# A three-helix minibinder against a 3-hydroxyacyl-CoA dehydrogenase family protein

The binder covered a mostly helical surface of a 3-hydroxyacyl-CoA dehydrogenase family protein from Alphaproteobacteria, where hydrophobic side chains lay beside polar and charged ones. The starting design had 72 residues and was the first running best. All structures and binding changes here came from computation, not experiment.

Target sequence: MATAPEIDAAIIHGLALRLPILGVFAKADFTGLALSQAILSNKSYAPPPVRGRSDVLDKLVADGRTGVLAGAGYYDWPQEPAALFEARDRRLIALKQAMREIGTMAGLERDA

Starting binder: MSEARRVARALIALVAASPDRTEGQRSAKRNALGFLYRLLYRIDHGIVDDDERAIDQADQIYLVYLVMKKNN

Structure prediction before any mutation:
Amino acid sequence: MATAPEIDAAIIHGLALRLPILGVFAKADFTGLALSQAILSNKSYAPPPVRGRSDVLDKLVADGRTGVLAGAGYYDWPQEPAALFEARDRRLIALKQAMREIGTMAGLERDA
Amino acid sequence: MSEARRVARALIALVAASPDRTEGQRSAKRNALGFLYRLLYRIDHGIVDDDERAIDQADQIYLVYLVMKKNN
Repeated sequence: MATAPEIDAAIIHGLALRLPILGVFAKADFTGLALSQAILSNKSYAPPPVRGRSDVLDKLVADGRTGVLAGAGYYDWPQEPAALFEARDRRLIALKQAMREIGTMAGLERDA
Repeated sequence: MSEARRVARALIALVAASPDRTEGQRSAKRNALGFLYRLLYRIDHGIVDDDERAIDQADQIYLVYLVMKKNN
């Protein structure tokens, strides 16, 4: 079972690191909207399923706007996908470095 | 253990420990755990592109779970 520091570290270095750079929708575009749609539609086989829908998301996927790899999602991404991922990853590295220099008060690398 | 593995395992624990007082919340939990365990399997067997892309997927599963939980 993961401990509280392990959970905090996972949030700090995963989701929390990405949100300041990307927000929610650009982050979804980098992950891929097909996955978002699959999770939301709840493809569990145990009845009764709870099924979510987003008309906007469904239309984006139906139109082939599945994210950065497709050149468009919630946003238009005219740059080459490899260059976009490199640019995003450069920002993640810089932010990770800043967090190491500042220190954190929680997680596995806390110094307080 | 890879950073992606640590993230996926931590999110599994976080989701599993979350309240599930309604049938909708129990269904949302089962769905998210299903996606996270399948992702963990791919991480453990080297079937992922890299850690950052695997972390992207783990985070997305958790975000959508929170939306589904809030709405049920």

## 1. Position 35

The first variant changed F to I at position 35, in the binder's second helix, where the ring had rested on target L35, A38 and I39. With this mutation, the predicted hold on the target loosened, and it was dropped. No reliable bound structure emerged, but a shorter, branched side chain probably covered this hydrophobic patch less well.

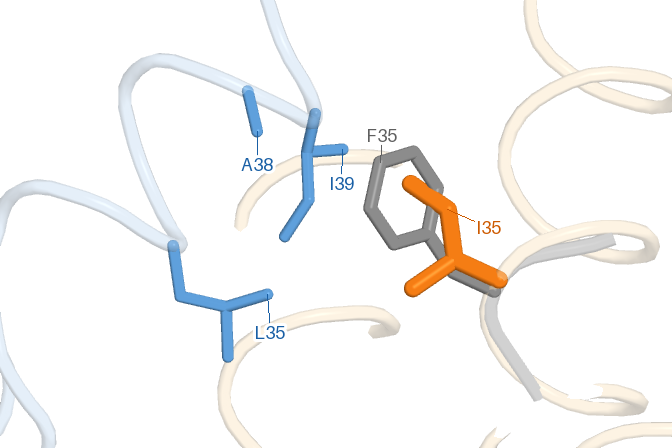
F to I at position 35 near target L35, A38 and I39, with the old side chain gray, the new one orange and target residues blue. Each close-up shows one of several predicted models, with close polar atoms joined by dashes; the text goes by what most predictions agree on, which may be fewer bonds.

## 2. Position 60

In the third helix, Q went to Y at position 60. The glutamine had hydrogen-bonded to target K27 and S36 and lain against A28 and T31. Against the running best, this was predicted to leave a poorer binder, so Q60 stayed. The placement became uncertain, perhaps because a rigid ring could not fit where glutamine reached its polar partners.

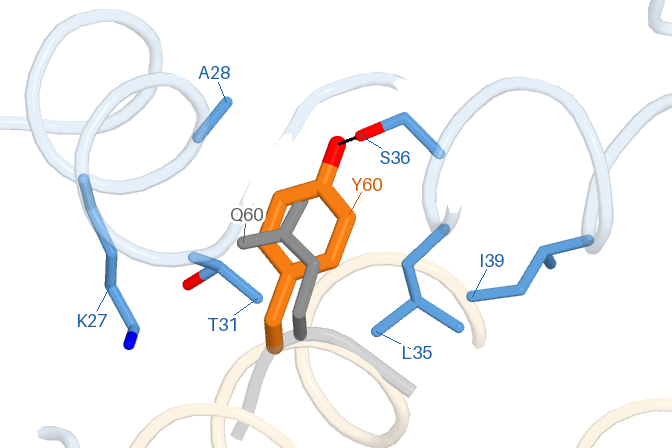
Q to Y at position 60, with target K27, A28, T31 and S36.

## 3. Positions 31 and 35

This variant paired N to A at position 31 with F to L at position 35. N31 had hydrogen-bonded to the backbone of target I39 and touched N42, while F35 covered the neighbouring hydrophobic patch. With both included, the binder was expected to underperform the running best, and neither was kept. Its bound position was unresolved, and losing either the amide or the ring could have been responsible.

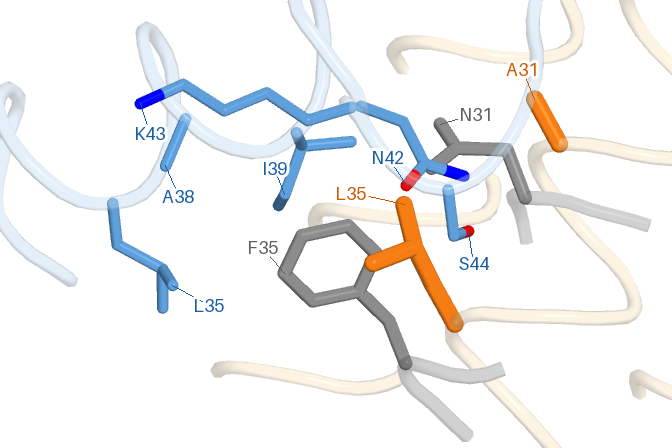
N to A at position 31 and F to L at position 35, near target L35, I39 and N42.

## 4. Positions 55 and 56

I became Q at position 55, and D became W at position 56. In the third helix, I55 had leaned on target R18, while D56 formed salt bridges with R18 and R88 and backbone hydrogen bonds with K27 and T31. The modelled grip weakened, and the pair was discarded. No dependable structure resulted. Replacing an acid between arginines with a bulky ring was a plausible cause, though Q55 may have contributed.

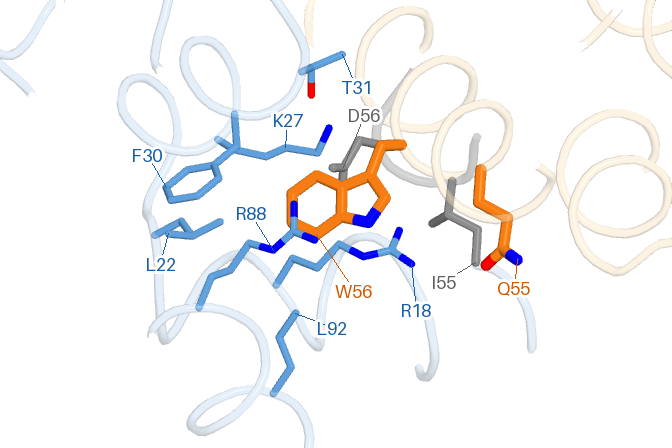
I to Q at position 55 and D to W at position 56, near target R18, K27, T31 and R88.

## 5. Positions 35 and 68

Next came F to P at position 35 and M to Y at position 68. F35 had covered target L35, A38 and I39, and M68, late in the third helix, had touched L40. The pair was predicted to bind less well than the running best and was set aside. The complex could not be modelled with confidence. Proline removed the ring and may have distorted the helix, but its effect was not isolated.

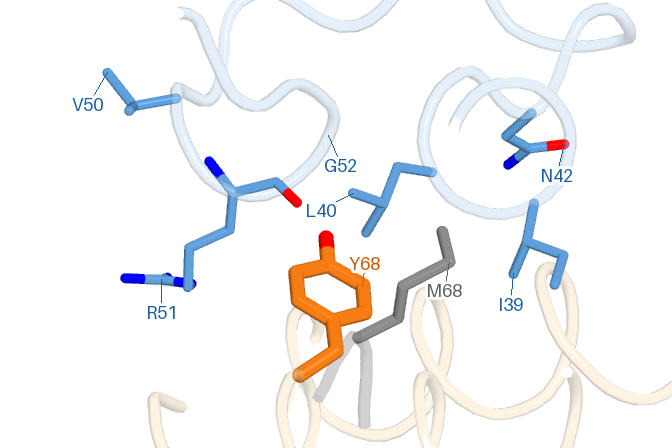
M to Y at position 68, with target I39, L40 and N42.

## 6. Positions 53 and 64

This variant changed R to G at position 53 and V to I at position 64. In the third helix, R53 had lain against target F85, and V64 against I39 and L40. Carrying both, the binder was expected to fall short of the running best, which stood. Its docking was unclear. Glycine may have destabilised the helix, or isoleucine may have fitted poorly.

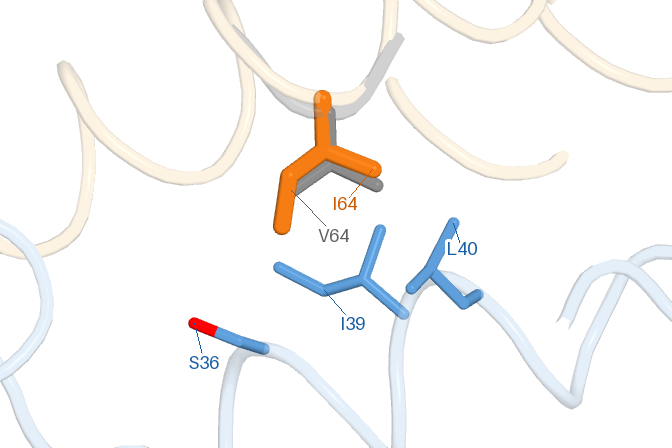
V to I at position 64, with target S36, I39 and L40.

## 7. Position 30

In the second helix, R went to V at position 30, where the arginine had only grazed target S44. The predicted hold was essentially unchanged, and R30 stayed. Valine brushed target Y45, and binder M68 gained contact with target I39. Position 30 seemed too peripheral to matter much.

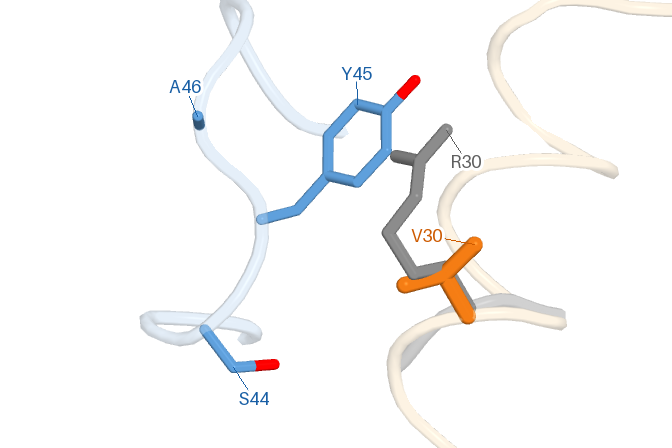
R to V at position 30, with target S44, Y45 and A46.

## 8. Positions 35 and 37

The mutations were F to Y at position 35 and Y to R at position 37, both in the second helix. F35 had sat on target L35, A38 and I39, whereas Y37 had no consistent partner. Together they were predicted to make a better binder, which became the running best.

Y35 kept the ring's contacts and added a hydrogen bond to the backbone of target A38, while binder V64 reached target S36. R37 stayed off the interface. That pointed to Y35, though neither mutation was tested alone.

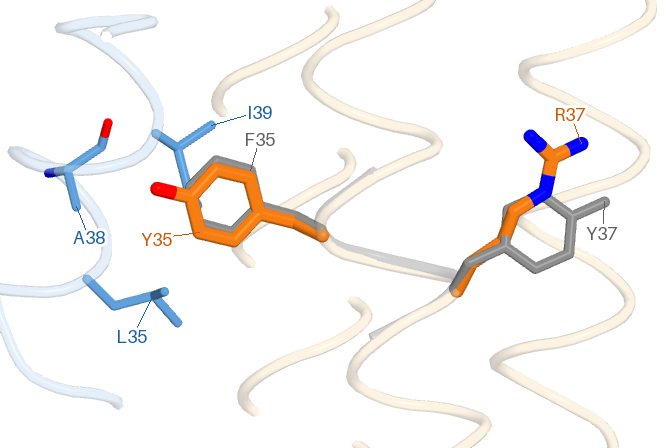
F to Y at position 35 and Y to R at position 37, with target L35, A38 and I39.

## 9. Position 31

N became F at position 31, replacing the amide that had bonded to the backbone of target I39 and touched N42. With this mutation, the binder was expected to trail the running best by a wide margin, so N31 stayed. No trustworthy complex emerged. Phenylalanine, like alanine earlier, could not supply the hydrogen bond, and its bulk may have added a clash.

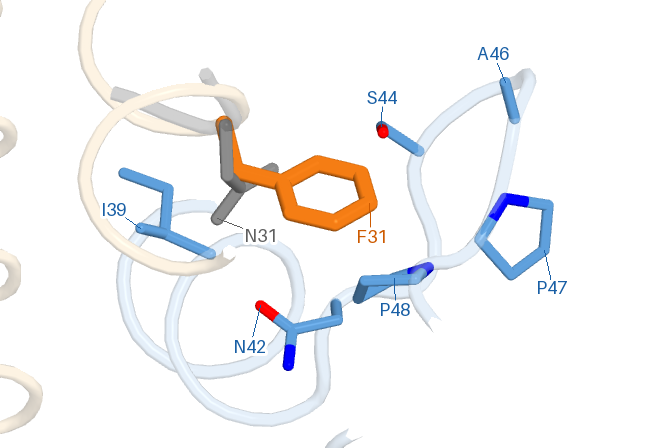
N to F at position 31, with target I39, N42 and S44.

## 10. Position 6

In the first helix, R went to M at position 6, where the arginine had skimmed target A10. The computed hold tightened, and M6 was carried forward. Methionine only brushed target A10 and L108, and binder Y35 lost its hydrogen bond to target A38. An uncharged side chain may have suited this nonpolar edge, but the contacts did not explain the gain.

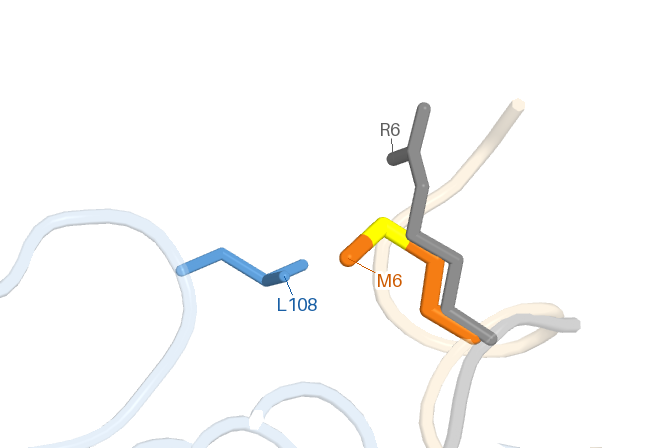
R to M at position 6, with target L108.

## 11. Positions 51 and 68

This variant combined D to E at position 51 with M to F at position 68, at opposite ends of the third helix. D51 had made no lasting contact, while M68 by then touched target I39, L40 and N42. Predicted binding was about level with the running best, and neither was adopted.

E51 also stayed clear. F68 kept target L40 but exchanged its other partners for V50, R51 and G52, and binder N31 gained a hydrogen bond to target S44. The exchange appeared to be an even one.

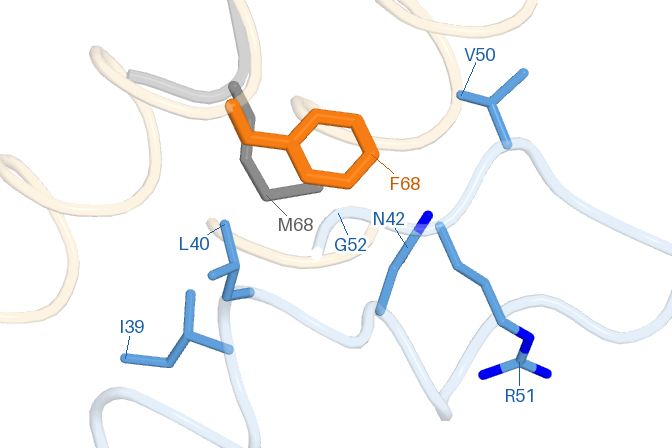
M to F at position 68, with target L40, V50, R51 and G52.

## 12. Positions 13 and 55

A became E at position 13, and I became N at position 55. A13, in the first helix, had touched target A2, and I55 had leaned on R18. With both present, the binder was expected to do far worse than the running best, and they were dropped. The model found no convincing arrangement. Each mutation put a polar group into a nonpolar contact, so either could have been costly.

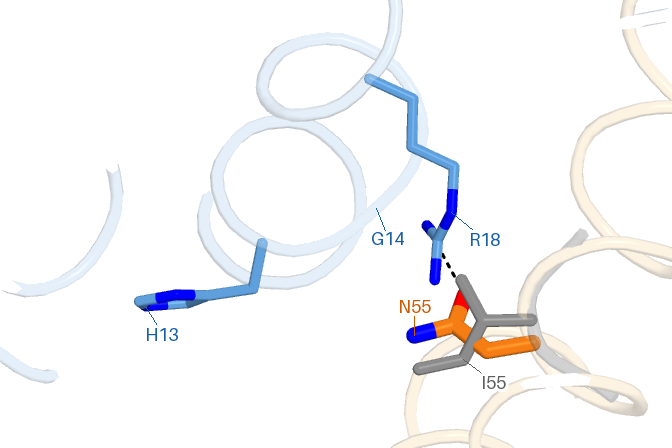
I to N at position 55, with target H13, G14 and R18.

## 13. Positions 11 and 59

The next variant changed L to Y at position 11 and D to A at position 59. L11, in the first helix, had grazed target I11. D59, in the third, had touched target G14, L15 and K27, with a hydrogen bond to the L15 backbone and a salt bridge to R18. The predicted hold strengthened, giving a new running best.

Y11 settled against target A10 and I11 and hydrogen-bonded to the A10 backbone, while A59 kept only L15. Binder V7 and L14 gained contact with target G14 and I11 respectively, but binder A13 left target A2, D56 lost its packing against target T31, and E52 approached the like-charged target D89. Better first-helix packing or the removal of a partly buried charge could have outweighed these costs.

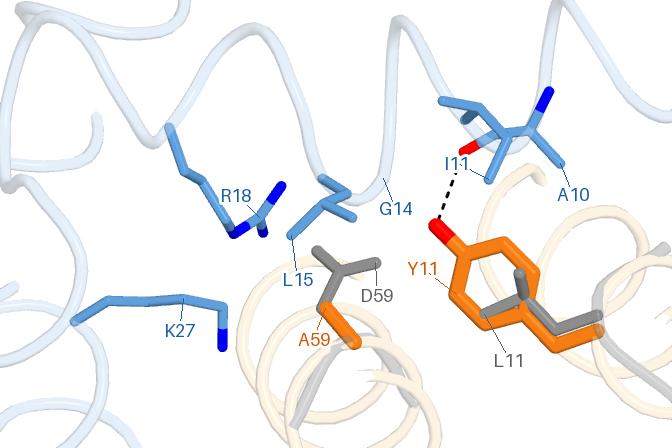
L to Y at position 11 and D to A at position 59, with target A10, I11, L15 and R18.

## 14. Positions 62 and 67

In the third helix, Y went to L at position 62 and V to F at position 67. Y62 had rested on target I11, and V67 had no regular partner. The pair was predicted to improve on the running best and was kept.

L62 lightly touched target I11 and L15, F67 reached L40, and the contacts just gained by binder V7 and L14 disappeared. Extra hydrophobic cover on target L40 may have helped, though the contacts gave no clear explanation.

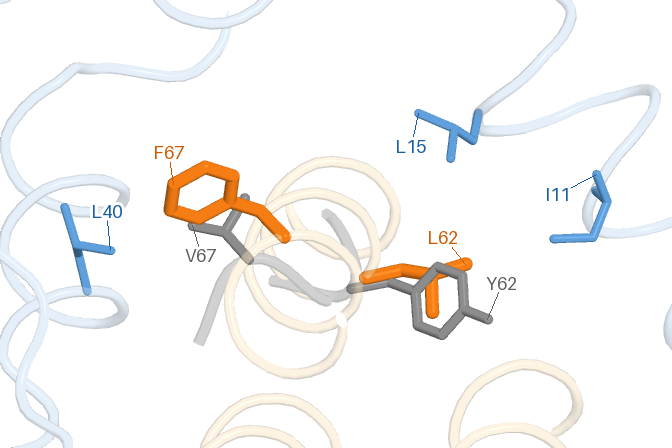
Y to L at position 62 and V to F at position 67, with target I11, L15 and L40.

## 15. Positions 60 and 64

Q became E at position 60, and V became L at position 64. Q60 had hydrogen-bonded to target K27 and S36, and V64 had lain on I39 and L40. With these included, the binder was expected to outbind the running best, and it took over.

E60 formed a salt bridge with target K27 while preserving the S36 bond and the contacts with A28 and T31. L64 spanned target S36, I39 and L40. Binder D56 lost its backbone bond to target K27, and F67 left target L40. Charge pairing without added bulk at 60, fuller packing at 64, or both probably accounted for the gain.

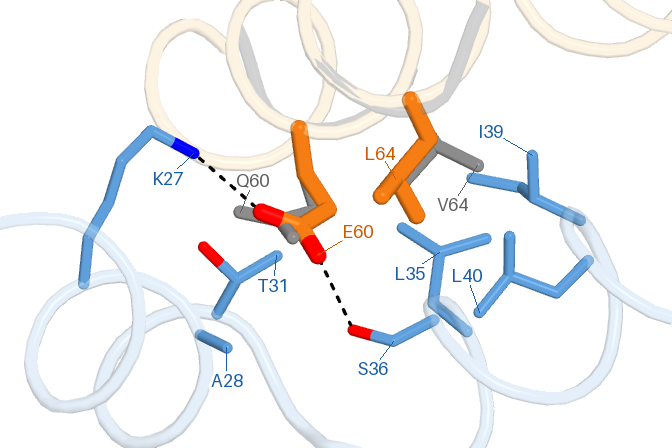
Q to E at position 60 and V to L at position 64, with target K27, S36, I39 and L40.

## 16. Positions 57 and 59

This variant changed Q to L at position 57 and A to F at position 59. In the third helix, Q57 had touched target L35, and A59 had touched L15. The predicted hold loosened sharply, and both were rejected. No reliable structure was obtained. A ring may have overfilled a space that had accepted aspartate and alanine, although L57 could not be ruled out.

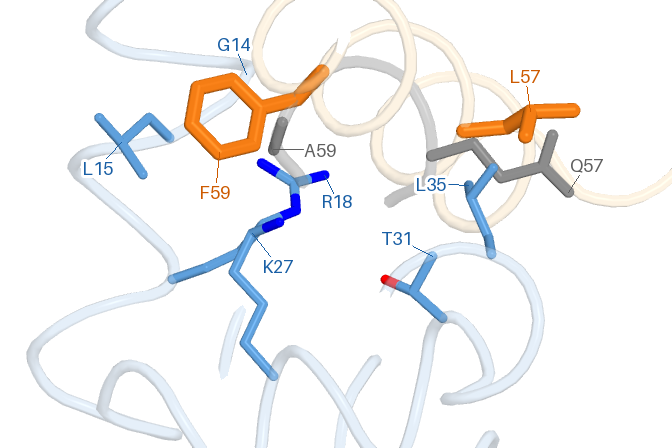
Q to L at position 57 and A to F at position 59, with target L15, R18, K27 and L35.

## The final design and what the predictions favored

Variant 15 was the best overall and was predicted to bind far better than the start, with a confidently modelled interface. It carried M6, Y11, Y35, R37, A59, E60, L62, L64 and F67.

Final binder: MSEARMVARAYIALVAASPDRTEGQRSAKRNALGYLRRLLYRIDHGIVDDDERAIDQAAEILLLYLFMKKNN

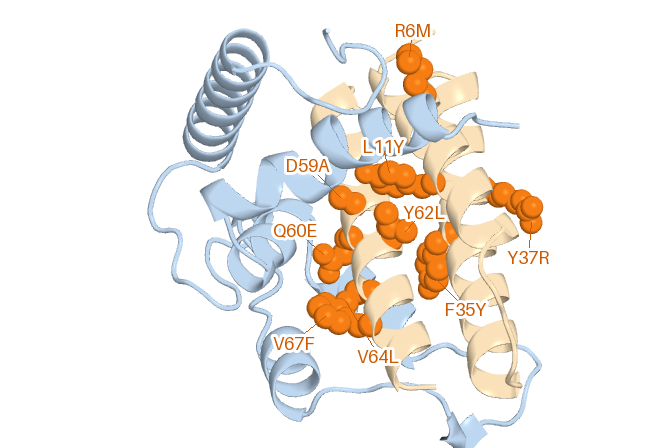
The whole final complex, with the target pale blue, the binder pale orange and side chains that differ from the start as orange spheres.

The predictions favored hydrophobic cover from target L35 to L40, with an aromatic ring at binder position 35, leucine at 64 and support from I61 and M68. Beside it, binder N31 supplied a hydrogen bond to the target backbone. Target K27, R18 and R88 were met by acids, with binder E60 on the lysine, E52 on R18 and D56 on both arginines. Near target A10 to L15, the favored binder had Y11, M6, a nonpolar I55 and a small residue at 59, even at the cost of a salt bridge.

Most of these preferences came from paired mutations and remained tentative. The clearest things to avoid, each tested alone, were isoleucine at 35, phenylalanine at 31 and tyrosine at 60. Paired variants also cautioned against bulky rings at 56 and 59, polar residues at 55, a charge at 13, and proline or glycine within the binding helices.